Designing a small binder for a HicA family toxin

The target is a HicA family toxin from an unclassified Acidovorax, the toxic partner in a type II toxin-antitoxin system.

Target sequence: MKHCRLAFKQLKEELPELQITRLRQKKHLVYELRLGDVVRHLAVSVSPKNYDHATIRVVREAKQLLGITK

The starting binder is a 94-residue helical miniprotein: QLLLLTKKELLAAMKKYLSPEVLRAMKKEFMKILKAKGGKALTVDDYSDIFDAADPYVSEEMYDDFMAIETAAVNLLFNGEDLTDDMYEFFKNF

This is the structural model for those sequences.
Amino acid sequence: MKHCRLAFKQLKEELPELQITRLRQKKHLVYELRLGDVVRHLAVSVSPKNYDHATIRVVREAKQLLGITK
Amino acid sequence: QLLLLTKKELLAAMKKYLSPEVLRAMKKEFMKILKAKGGKALTVDDYSDIFDAADPYVSEEMYDDFMAIETAAVNLLFNGEDLTDDMYEFFKNF
């Protein structure tokens, strides 16, 4: 799941205290994203239709879930 | 964006953004799981299985909305919401 690895590498670089835990692994993954007291969950496909887009989408959606606007 | 929604907004998003083909696949798996649960509430794993079952019918165009809707459902469940009755009423009328 290269797109997840690349996205979470970028997220950890931008948000060093972000904790990422995988809760489910089938066709769809569920990750727990913890930043301080904020806990959110993100669903990600193991086989996205477009891998480059999927990486960008995961980073964007994780930030939106955590309330980060930049 | 469709990442954090109320239950009402989630159902509206499913109706608005998901094709009938995707919704039919989700309904089929939902009803199967609901029957197997014997009256117990569906879990995050159950909903993830429902979205997994519909995955083959999702176009590249619909993909982002489909996954964002799953994310919205999952966040509602982890926030303590129970979607079972709302989903039954939604799919029963579909």

The site spans target strands carrying R24, H28 and R40 through S45, loops carrying K26 and K49, and a helix that includes R57 and L65. All structures and effects on binding described here are computational predictions, not experimental measurements. Each round alters the best design so far, and swapped residues always belong to the binder.

Round 1. Q: L4 rests against target R40 and L65, while F51 grazes target H28. What follows from L4A with F51M?

A: Affinity is expected to stay about the same, and neither swap is kept. A4 has no lasting contact and M51 still only grazes H28, so the packing of L4 seems dispensable here.

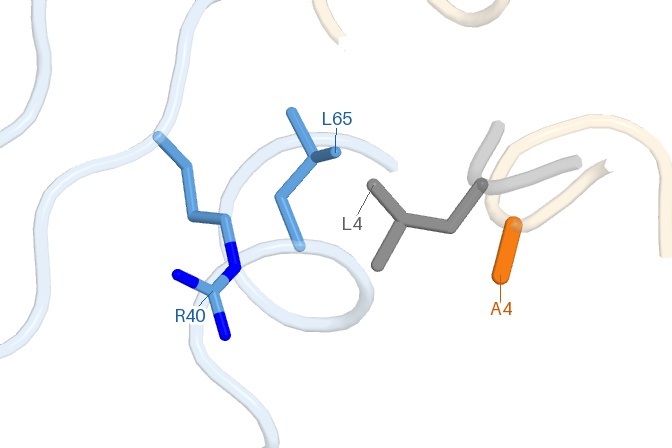
L4A near target R40 and L65, with the old side chain gray, the new one orange and target residues blue. These views use one predicted model apiece and draw its polar contacts as dashes; the description keeps to bonds found in a majority of the models.

Round 2. Q: D45 brushes target R24. T71 packs against target L42 and L65 and hydrogen-bonds to the backbone of A43. How do D45E and T71S fare?

A: The pair is computed to be roughly neutral and is set aside. E45 forms salt bridges with target R24 and K26, while S71 keeps the hydrogen bond but loses the packing. Gain and loss may cancel.

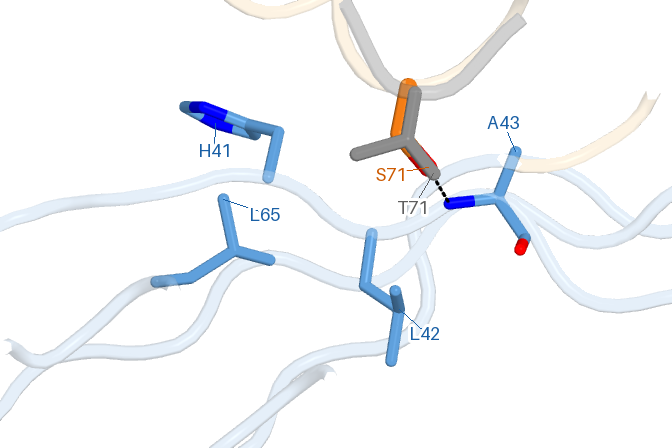
T71S beside target H41, L42, A43 and L65.

Round 3. Q: Q1 skims target Q64, and L3 lies against target E61, Q64 and L65. What do Q1L and L3K do?

A: They are expected to reduce affinity sharply. Neither new residue holds a contact, and binder L4 leaves target L65. Lysine probably cannot replace leucine as a nonpolar cover for this helix.

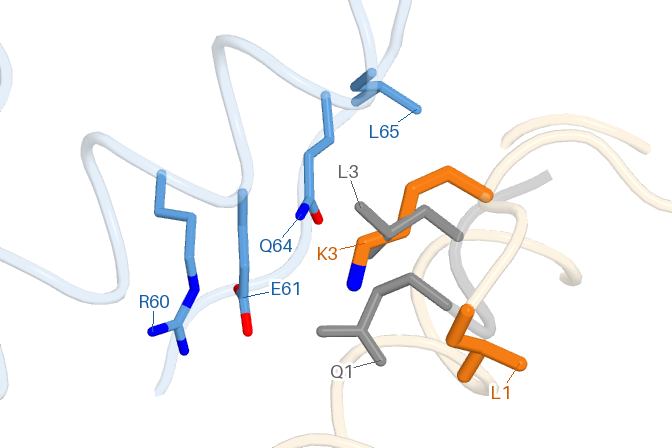
L3K and Q1L near target R60, E61, Q64 and L65.

Round 4. Q: D49 forms salt bridges with target R24 and K26, E70 hydrogen-bonds to target H28, and F78 packs against target L23 and H41. What about D49W, E70Y and F78Y?

A: This set is computed to be strongly unfavorable. All three still pack, but the salt bridges and hydrogen bond vanish. Removing two acids from beside basic and polar target residues is the likely cost.

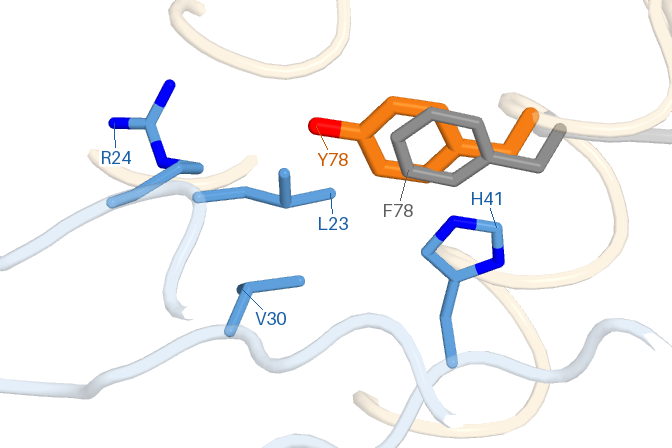
F78Y with target L23, R24, V30 and H41.

Round 5. Q: L3 covers the target helix, E70 bonds to target H28, and T71 touches target L42 and L65. How do L3A, E70F and T71S compare?

A: A large reduction in affinity is expected. A3 only brushes target Q64, F70 cannot make the hydrogen bond, and S71 loses its packing. Since T71S was tolerated in round 2, suspicion falls on the other two.

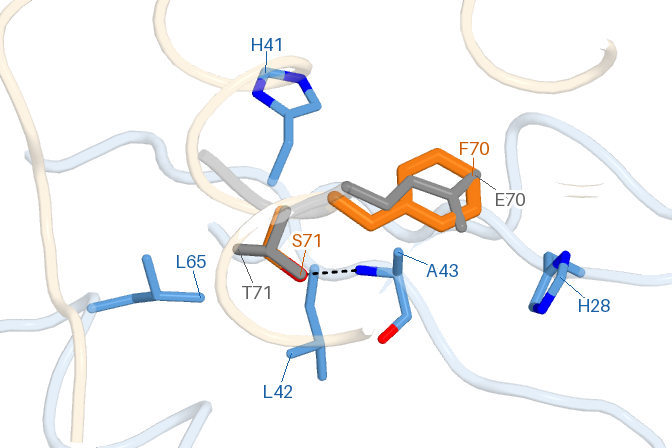
T71S and E70F near target H28, H41, L42, A43 and L65.

Round 6. Q: M67 lies across target H28, A43, V44 and S45, while Q1 and L4 meet the target helix. What comes of Q1M, L4F and M67Y?

A: The computed effect is unfavorable. Y67 gains hydrogen bonds to target H28 and S45 but leaves A43, and F4 adds target Q64. Binder L3, Y63 and D64 each lose a contact, so the rings may displace their neighbors.

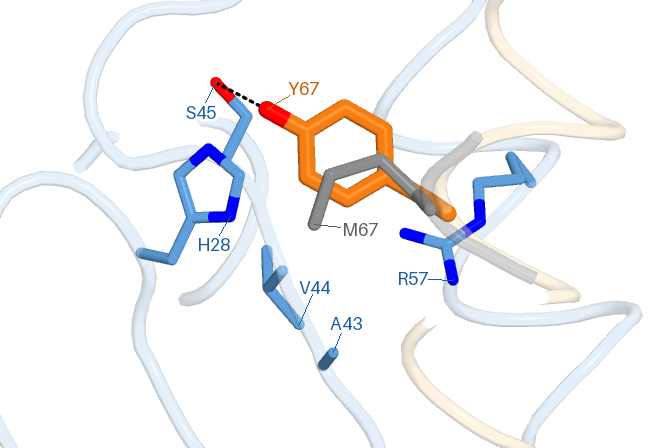
M67Y among target H28, A43, V44, S45 and R57.

Round 7. Q: S48 hydrogen-bonds to target R24, D64 pairs with target R57, and M67 covers the strand around target A43. What happens with S48W, D64S and M67A?

A: Affinity is expected to fall steeply. The model cannot place the binder reliably, so no new contacts can be read. Lost charge, lost packing or tryptophan's bulk could each contribute.

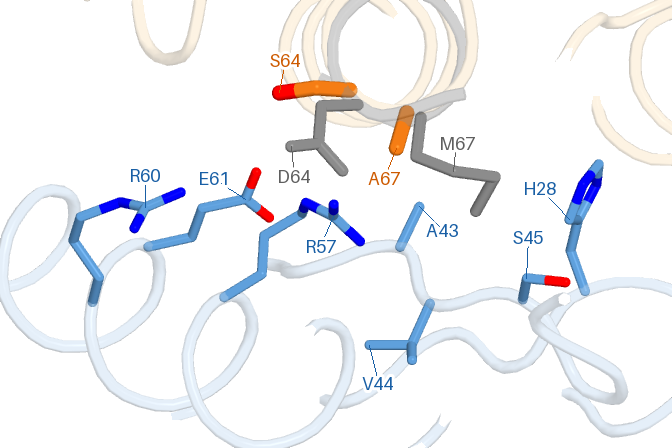
M67A and D64S near target H28, A43, S45 and R57.

Round 8. Q: Y63 packs against target S45, P48 and K49, and F78 against target L23 and H41. What if they trade identities, as Y63F and F78Y?

A: The exchange is expected to enhance affinity, and both swaps enter the best design so far. Each ring keeps its partners, so the contacts do not explain the gain or show which swap supplies it.

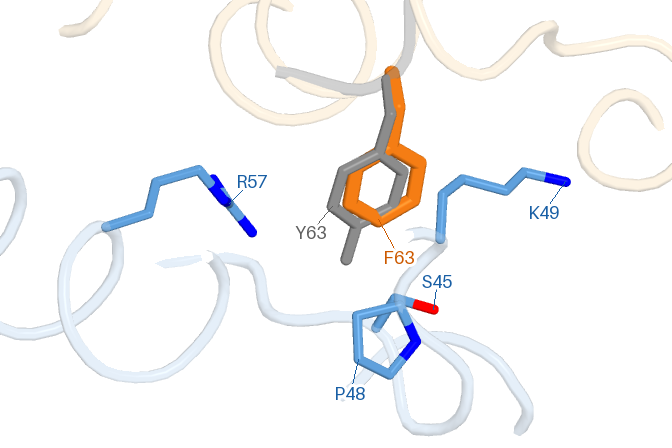
Y63F beside target S45, P48, K49 and R57.

Round 9. Q: L34, P56 and D86 have no persistent target contact. What do L34H, P56E and D86A bring?

A: Little change in affinity is expected, and none is kept. The replacements also stay clear of the target, which probably explains the indifference.

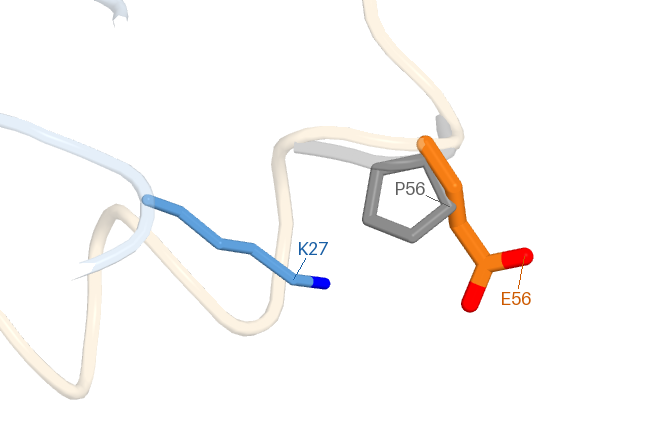
P56E with target K27.

Round 10. Q: S48 touches target R24, F63 sits on target P48 and its neighbors, and F66 packs against target H28. How do S48A, F63Y and F66L fare?

A: Together they are computed to be unfavorable. A48 still meets R24 and Y63 keeps the same partners, but L66 hardly reaches H28. That lost packing, or the restored hydroxyl at 63, may be responsible.

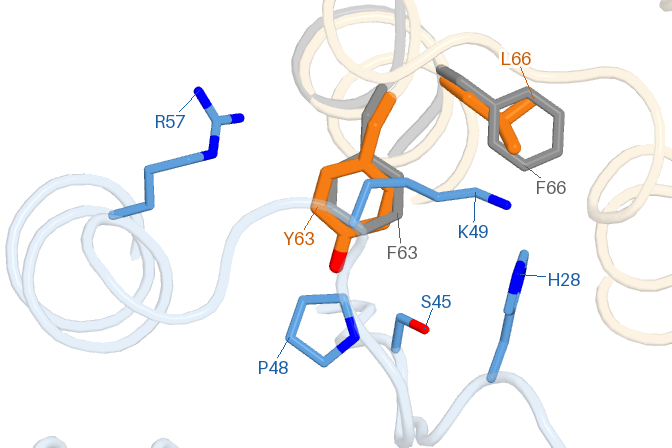
F63Y and F66L near target H28, S45, P48 and K49.

Round 11. Q: D55 hydrogen-bonds to target H28, and F63 lies against target S45, P48 and K49. What follows from D55E and F63R?

A: The pair is expected to reduce affinity greatly, and no trustworthy binding arrangement emerges. Arginine may be repelled by target K49 and R57, though the longer acid could also fit poorly.

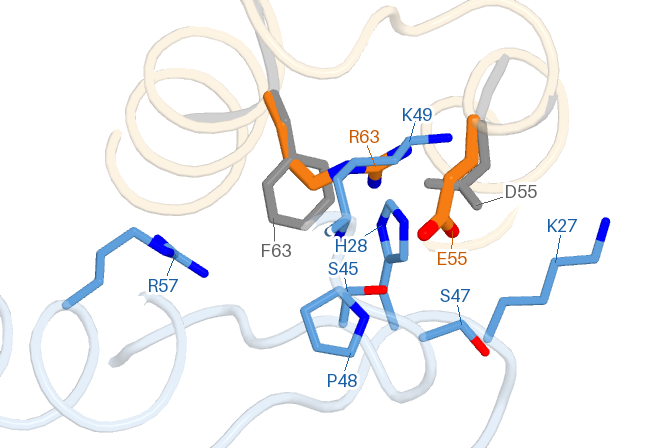
F63R and D55E laid onto the earlier design's pose, near target H28, P48, K49 and R57.

Round 12. Q: D45 now pairs with target R24 and K26, the backbone of V58 bonds to target K49, and D64 engages target H53 and R57. What about D45N, V58A and D64E?

A: The trio is computed to be favorable and is carried forward. E64 bridges target R57 and R60, despite nearby target E61. N45 hydrogen-bonds to R24, and A58 only brushes K49, which now pairs with binder D55. The new salt bridges may help, but no swap is isolated.

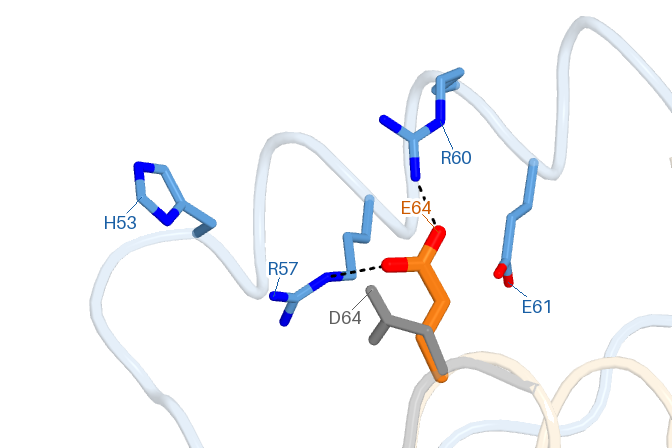
D64E near target H53, R57, R60 and E61.

Round 13. Q: L3 packs along the target helix and F63 against the loop at target P48. What do L3E and F63E do?

A: They are expected to reduce affinity. E3 loses steady contact. E63 forms a salt bridge with target R57, but binder E64 loses its own. Two nonpolar side chains seem to be spent merely relocating a charge pair.

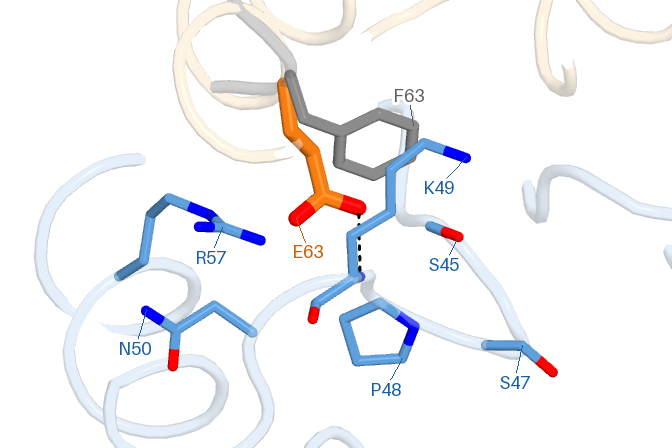
F63E among target S45, P48, K49, N50 and R57.

Round 14. Q: N45 hydrogen-bonds to target R24, and Y78 spans target L23 and H41. How do N45F and Y78L compare?

A: The computed result is strongly unfavorable. F45 packs against R24 and bonds to it through the backbone, while L78 reaches only H41. Leucine may be too short to span both partners.

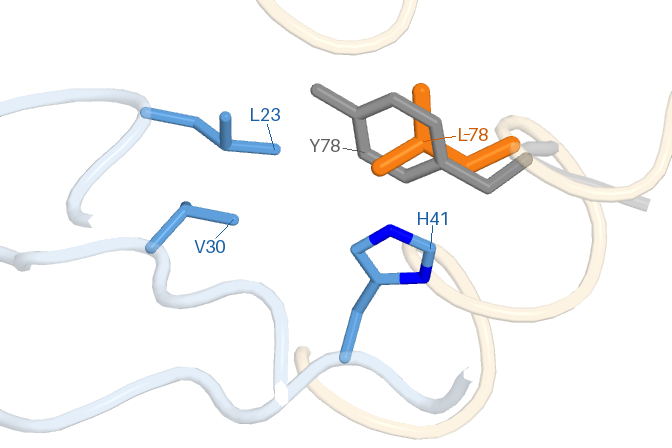
Y78L with target L23, V30 and H41.

Round 15. Q: L4 touches target R40 and L65, S48 target R24, and Y78 target L23 and H41. What comes of L4V, S48E and Y78F?

A: A steep drop in affinity is expected, with the binder's placement left uncertain. Earlier designs tolerated A4 and F78, so crowding by E48 is a plausible but unproven cause.

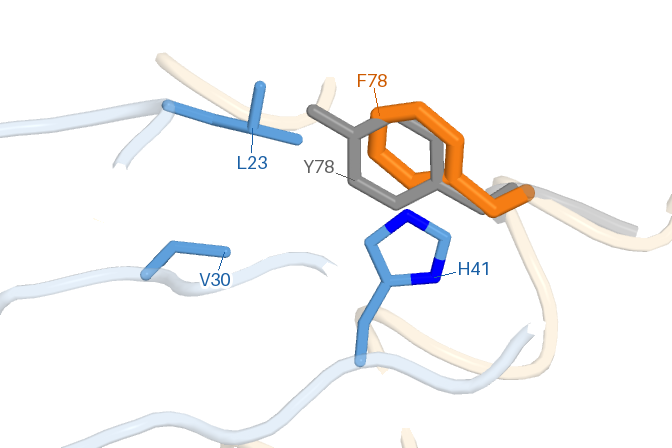
Y78F laid onto the earlier design's pose, beside target L23, V30 and H41.

Round 16. Q: L4 meets target R40 and L65, F63 target P48, and Y78 target L23 and H41. What happens with L4Y, F63W and Y78H?

A: These swaps are computed to be highly unfavorable. Y4 and H78 gain hydrogen bonds and W63 keeps its partners, but H78 misses L23. Binder D52, D55 and V74 also lose interactions, suggesting a disturbed fit.

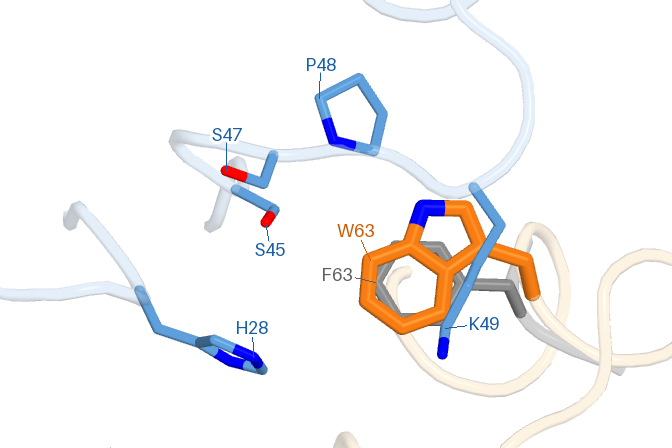
F63W near target H28, S45, P48 and K49.

Round 17. Q: N45 and S48 contact target R24, while E64 bridges target R57 and R60. How do N45D, S48A and E64D fare?

A: Affinity is expected to hold roughly steady, and the swaps are dropped. D45 regains salt bridges to target R24 and K26, A48 keeps its packing, and D64 loses R60. These changes may offset each other.

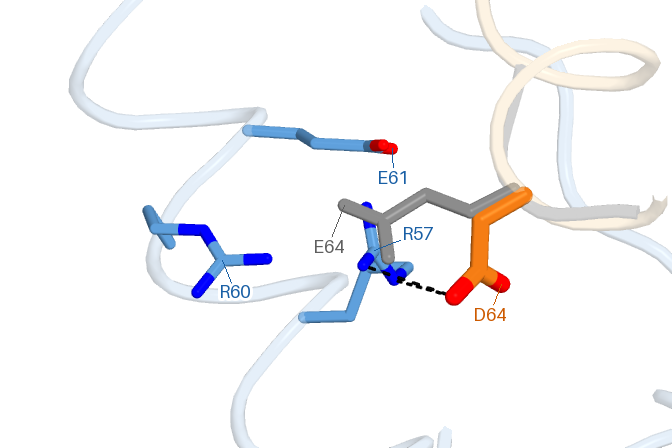
E64D beside target R57, R60 and E61.

Round 18. Q: D55 links target H28 and K49, and E64 pairs with target R57 and R60. What follows from D55E and E64K?

A: They are expected to reduce affinity severely. E55 adds a hydrogen bond to target S45 but loses the K49 salt bridge, and binder D52 loses its bridge to target R24. K64 makes no salt bridge and probably repels the arginines.

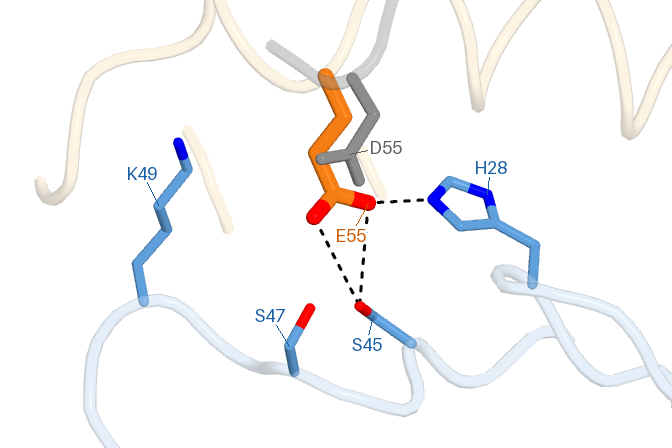
D55E with target H28, S45, S47 and K49.

The best design overall comes from round 12 and carries D45N, V58A, Y63F, D64E and F78Y. Its interface is confidently modelled, and its predicted affinity is far better than the starting binder's.

Final sequence: QLLLLTKKELLAAMKKYLSPEVLRAMKKEFMKILKAKGGKALTVNDYSDIFDAADPYASEEMFEDFMAIETAAVNLLYNGEDLTDDMYEFFKNF

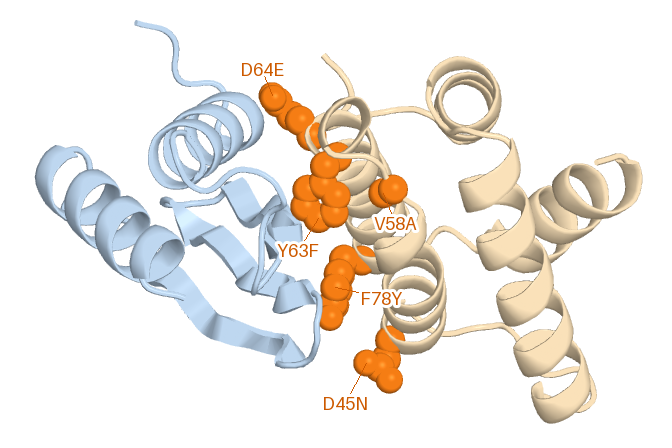
The final complex, with the target pale blue, the binder pale orange and side chains that differ from the start as orange spheres.

What does this target want? Because swaps came in groups, each preference is an inference. The predictions favor acids facing its basic residues: binder D49 and D52 at target R24, D55 at target H28 and K49, and glutamate or aspartate at binder 64 near target R57. Binder E70 supplies a hydrogen bond to target H28.

They also favor well-fitted packing: binder L3 on the target helix, F63 on target P48, F66 on target H28, M67 across the strand at target A43, and Y78 spanning target L23 and H41. Binder T71 and N75 hydrogen-bond to that strand's backbone, and position 48 appears best kept small.

The predictions argue against charges at binder 3 or 63, lysine at 64, rings replacing the acids at 49 or 70, glutamate at 55, and smaller side chains at 78. Extra hydrogen bonds often accompany poorer predicted binding when existing packing or salt bridges are lost.